# Editing a minibinder against a bacterial DUF4365 domain-containing protein

The binder covers the helical, C-terminal stretch of a bacterial DUF4365 domain-containing protein, a surface where charged side chains alternate with small or aliphatic ones. All structures and outcomes here come from computational prediction and may not match real binding.

Target: MQPMKFPIRSESHQLEELSERFFLDHLPNNWAAEKPANDYGVDLRVDLFEGRHATGLELLVQLKASKKSTAGESEVVRLKVATYNLLWKKLQVDMLVKFVESEKEAYWLLFKDIPNPPQDQESFTVHIPKANRLSSAPWQKVQQYVRSVTDRKLAAMRVREIEKQ

Starting binder, 82 residues: NNELAPPKKIRLIEEVIQEHIVIAARYGLPEQVRKAEALLADFRATVARGATNDDADEFTARLKQIIAEINELRDEMFAKLQ

Binder helices 1 and 3 initially lie along the target from Arg147 to Gln165. A script chooses the edits, applying each set to the incumbent, the best design so far.

## Y27F

Binder Tyr27, in helix 1, rests on target Ser148 and hydrogen-bonds to its backbone and to Asp151. By the model's reckoning, the mutant is a far weaker binder than the starting design. No reliable pose emerges, suggesting that this starting arrangement depends on the tyrosine hydroxyl.

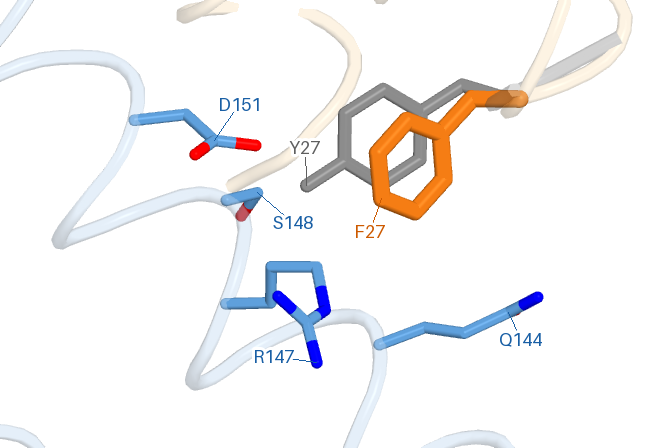
Y27F overlaid on the earlier pose, with the old side chain gray, the new one orange and target Ser148 and Asp151 blue. Dashes in these pictures mark polar contacts in a single prediction; the text goes by what most predictions agree on, which may be fewer bonds.

## I23R

Binder Ile23, in helix 1, only grazes target Asp151. After I23R, the binder shows a predicted gain in affinity, and the mutant becomes the incumbent. Arg23 lies against Asp151 and forms a salt bridge, so its length and positive charge probably suit this acidic spot.

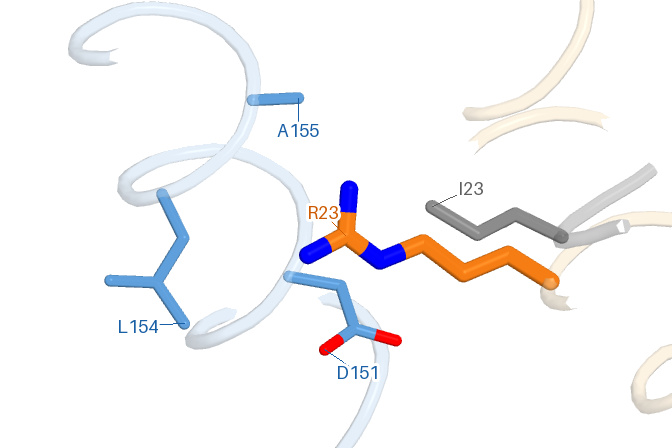
I23R with target Asp151, Leu154 and Ala155.

## I13V + R23Y + F78N

In helix 1, binder Ile13 touches target Ile162 and Arg23 pairs with Asp151; Phe78, in helix 3, covers Ser148, Asp151 and Arg152. Relative to the incumbent, these edits greatly weaken the modelled association and are dropped.

Val13 keeps its contact, Tyr23 meets Asp151 and Ala155 without a salt bridge, and Asn78 reaches only Arg152, with a hydrogen bond. Binder Leu81 also leaves Ser148. Lost charge pairing and aromatic coverage are plausible causes, though neither is isolated.

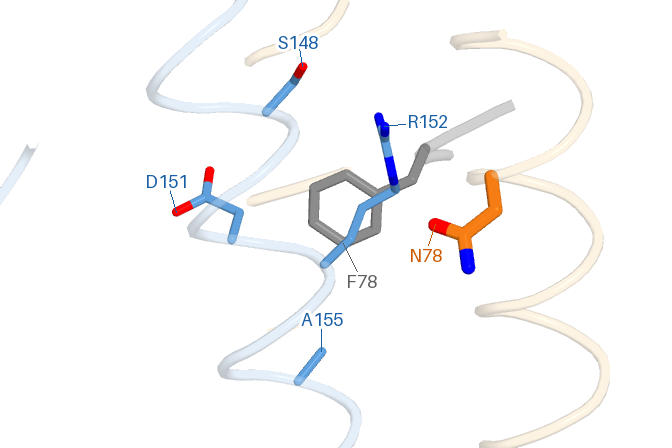
F78N with target Ser148, Asp151 and Arg152.

## K8I + R26G + F78M

In helix 1, binder Lys8 touches target Gln165 and Arg26 leans on the like-charged Arg147, while Phe78 covers the Ser148 patch. Under these edits, predicted affinity falls steeply, and the incumbent stays. The mutant has no dependable pose. Glycine may loosen the helix and methionine lacks a flat ring, but their effects cannot be separated.

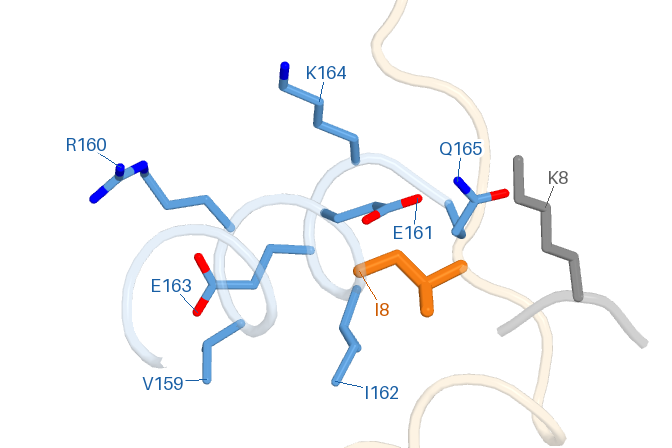
K8I overlaid on the earlier pose, near target Glu161, Ile162 and Gln165.

## E69Q

Binder Glu69, in helix 3, has no lasting target contact. With E69Q, binding holds about steady, per the model, and the edit is not kept. Gln69 also stays clear of the target, which probably makes the lost charge unimportant.

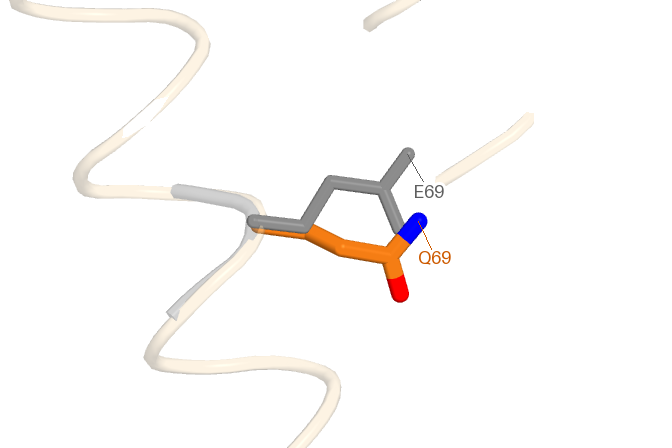
E69Q, with no target residue close enough to draw.

## R74T

Binder Arg74, in helix 3, lies over target Ala155 and Ala156. With R74T included, the binder is expected to track the incumbent closely, so the edit is set aside. Thr74 merely brushes Ala155, while binder Asn71 settles onto Val159. Arginine's charge appears dispensable here.

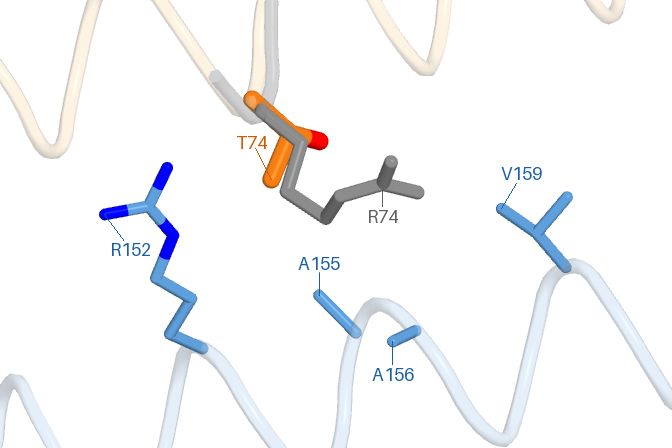
R74T with target Ala155, Ala156 and Val159.

## N71D + R74M

Binder Asn71, in helix 3, skims target Val159 and Glu163, and Arg74 covers the alanine pair. By the model's reckoning, this mutant is a stronger binder, and it becomes the incumbent.

Met74 sits against Ala155 and Val159, a nonpolar patch that plausibly suits it. Asp71 approaches the like-charged Glu163, which explains no gain. Neither edit is tested alone.

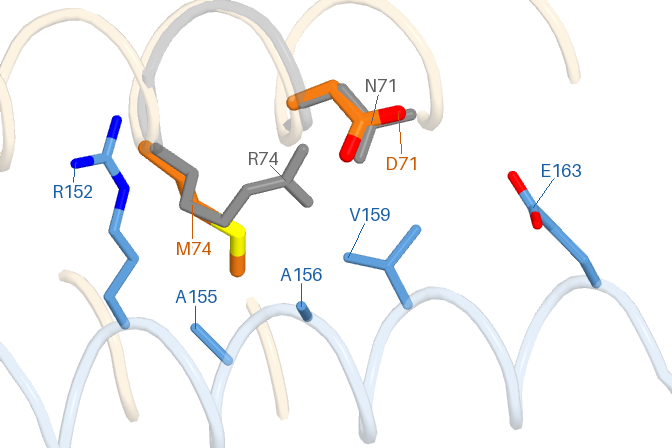
N71D + R74M with target Ala155, Val159 and Glu163.

## K8P + Y27F + A51L

Binder Lys8 now pairs with target Glu161 and touches Gln165. Tyr27 retains its hydrogen bonds and contacts Gln144, Arg147 and Ser148, while loop residue Ala51 has no stable partner. After these edits, the binder shows a large predicted loss in affinity, and the incumbent stands. No pose is assigned with confidence. Proline may disrupt helix 1, and the hydroxyl may again be missed.

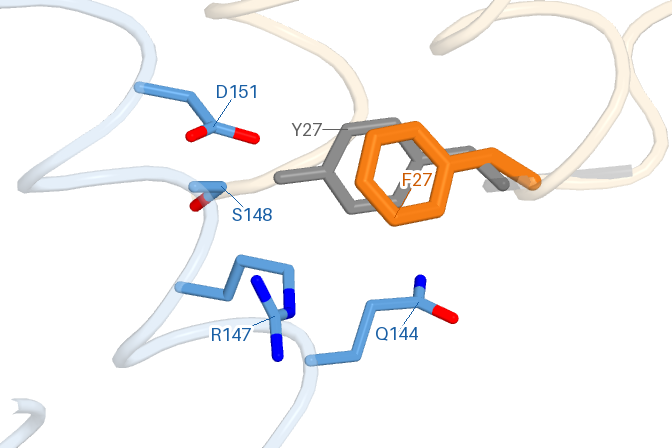
Y27F overlaid on the earlier pose, near target Arg147, Ser148 and Asp151.

## K80R

Binder Lys80, in the terminal loop, makes no persistent target contact. Relative to the incumbent, K80R leaves the computed association essentially unaltered and is not adopted. Arg80 conserves the charge and likewise finds no partner.

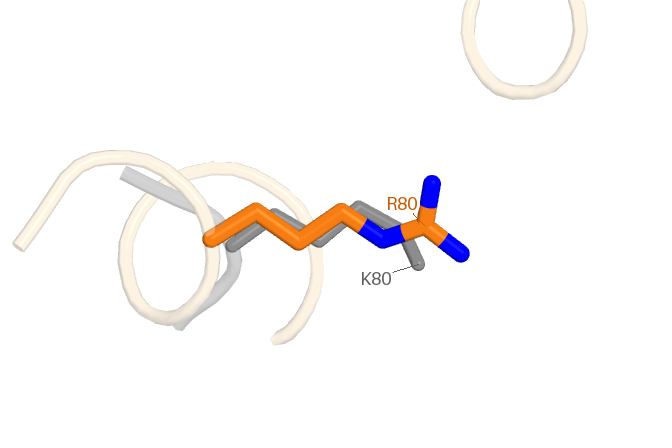
K80R, with no target residue near enough to appear.

## H20Q + Y27F + D57Q

Binder His20, in helix 1, and Asp57, in helix 3, lack steady contacts, whereas Tyr27 hydrogen-bonds to target Ser148 and Asp151. Under these edits, predicted affinity moves upward, and the mutant takes over as incumbent.

The pose shifts. Phe27 rests on Arg147 and Ser148, Gln20 grazes Ala155, and Gln57 remains free. Binder Thr60 meets Ile162, and Lys64 contacts Val159 and forms a salt bridge with Glu163. Binder Arg23 loses its bridge to Asp151, Ile67 leaves Ile162, and Asp71 escapes Glu163.

The new fit of helix 3 may compensate for the missing hydroxyl. No single edit can be credited, but the effect of Y27F evidently depends on its companions.

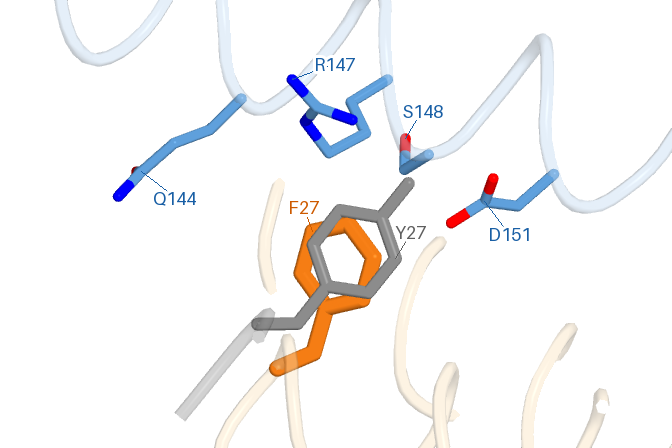
Y27F with target Arg147, Ser148 and Asp151.

## E19Q

Binder Glu19, in helix 1, forms a salt bridge with target Arg158. With E19Q, modelled binding stays roughly level, and the incumbent is retained. Gln19 hardly reaches Arg158. Binder Glu15 also pairs with that arginine, perhaps making the lost bridge redundant.

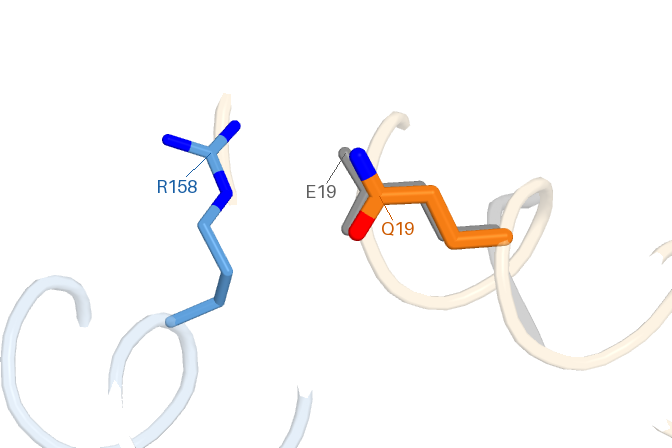
E19Q with target Arg158.

## F27H

Binder Phe27 lies against target Arg147 and Ser148. Carrying F27H, the binder is expected to fall far short of the incumbent, and the edit is discarded.

His27 touches Arg147 and hydrogen-bonds to Asp151 but leaves Ser148. The pose moves, returning binder Ile67 to Ile162 and removing the Thr60 and Lys64 contacts. A hydrogen bond alone seems a poor substitute for the larger ring's fit.

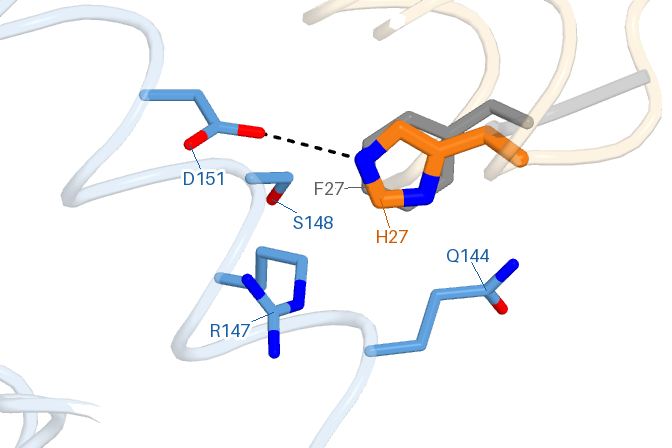
F27H with target Arg147, Ser148 and Asp151.

## E19Q + A79M

Binder Glu19 pairs with target Arg158, and Ala79, in the terminal loop, skims Lys112 and Asp113. By the model's reckoning, the mutant binds about as well as the incumbent, which stays. Gln19 again gives up the bridge, Met79 only brushes Lys112, and binder Gln82 reaches Trp108. These peripheral contacts apparently add little.

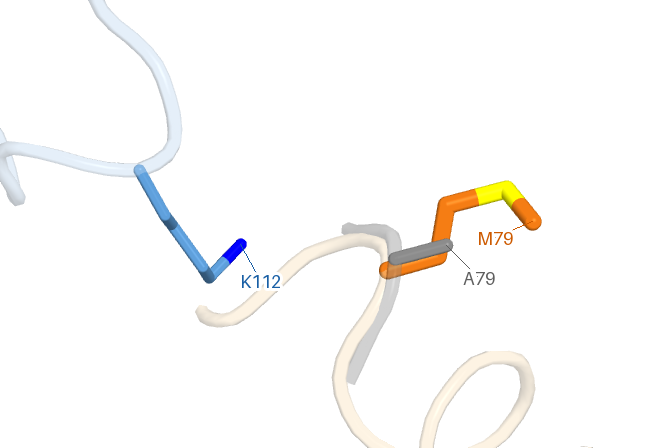
A79M with target Lys112.

## K9E + E19K + A79K

Binder Lys9, in helix 1, touches target Ile162 and Gln165, Glu19 pairs with Arg158, and Ala79 borders Lys112 and Asp113. After these edits, predicted affinity drops sharply, and none is kept. The model finds no convincing pose. Lys19 could repel Arg158 where neutral glutamine is tolerated, although the other charge changes may contribute.

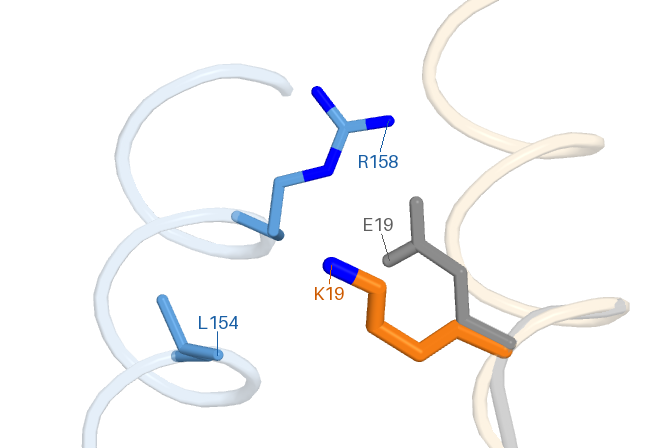
E19K overlaid on the earlier pose, near target Leu154 and Arg158.

## R26W

Binder Arg26 leans on target Arg147, despite their like charges, and forms a salt bridge with Asp151. Relative to the incumbent, R26W severely weakens the predicted association and is not carried forward.

Trp26 retains only Arg147. The pose shifts, and binder Arg23 takes up the Asp151 bridge, but Thr60 leaves Ile162, Lys64 leaves Val159 and Leu12 leaves Gln165. Arg26 therefore probably helps hold the binder in register.

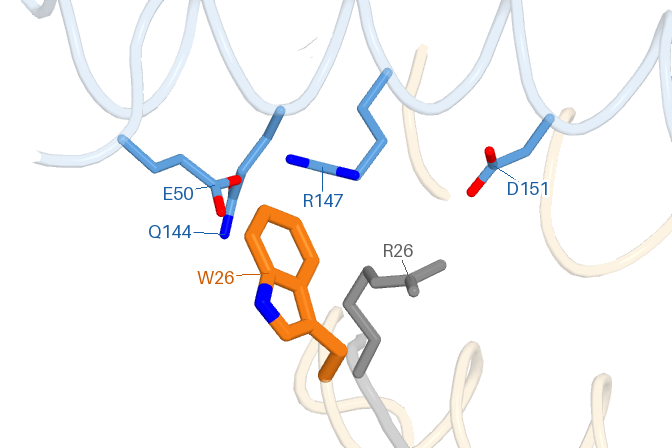
R26W with target Gln144, Arg147 and Asp151.

## The final design

The best design carries H20Q + I23R + Y27F + D57Q + N71D + R74M. It is predicted to bind far better than the start, with a confidently modelled interface.

Final binder: NNELAPPKKIRLIEEVIQEQIVRAARFGLPEQVRKAEALLADFRATVARGATNDDAQEFTARLKQIIAEIDELMDEMFAKLQ

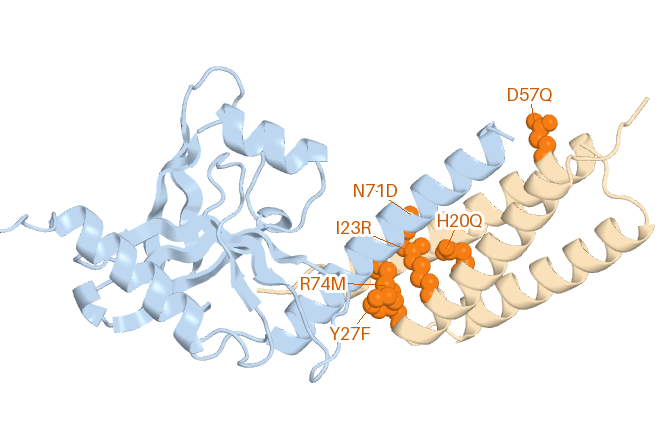
The final complex, with the target pale blue, the binder pale orange and side chains that differ from the start as orange spheres.

## What the target wants

The predictions favor arginines at binder positions 23 and 26, beside target Asp151, and a six-membered aromatic ring at 27, against Ser148. Tyrosine suits the starting pose, and phenylalanine succeeds only alongside H20Q + D57Q.

Around target Ile162, the favored design places aliphatic Leu12, Ile13 and Val16, together with Thr60. Binder Glu15 and Glu19 face Arg158, though neutral glutamine suffices at 19. Along helix 3, Lys64 pairs with target Glu163, Asp71 and Asp75 pair with Arg152, Met74 touches Ser148, and Phe78 covers Gln144, Tyr145 and Ser148. Several of these roles rest on the modelled structure alone.

The predictions disfavor tryptophan at 26 and histidine at 27. Combinations that replace Phe78, put proline or glycine in helix 1, or reverse the charges at 9 and 19 also fare badly, although individual blame is uncertain. Conservative edits at 69 and 80, away from the interface, offer no predicted benefit.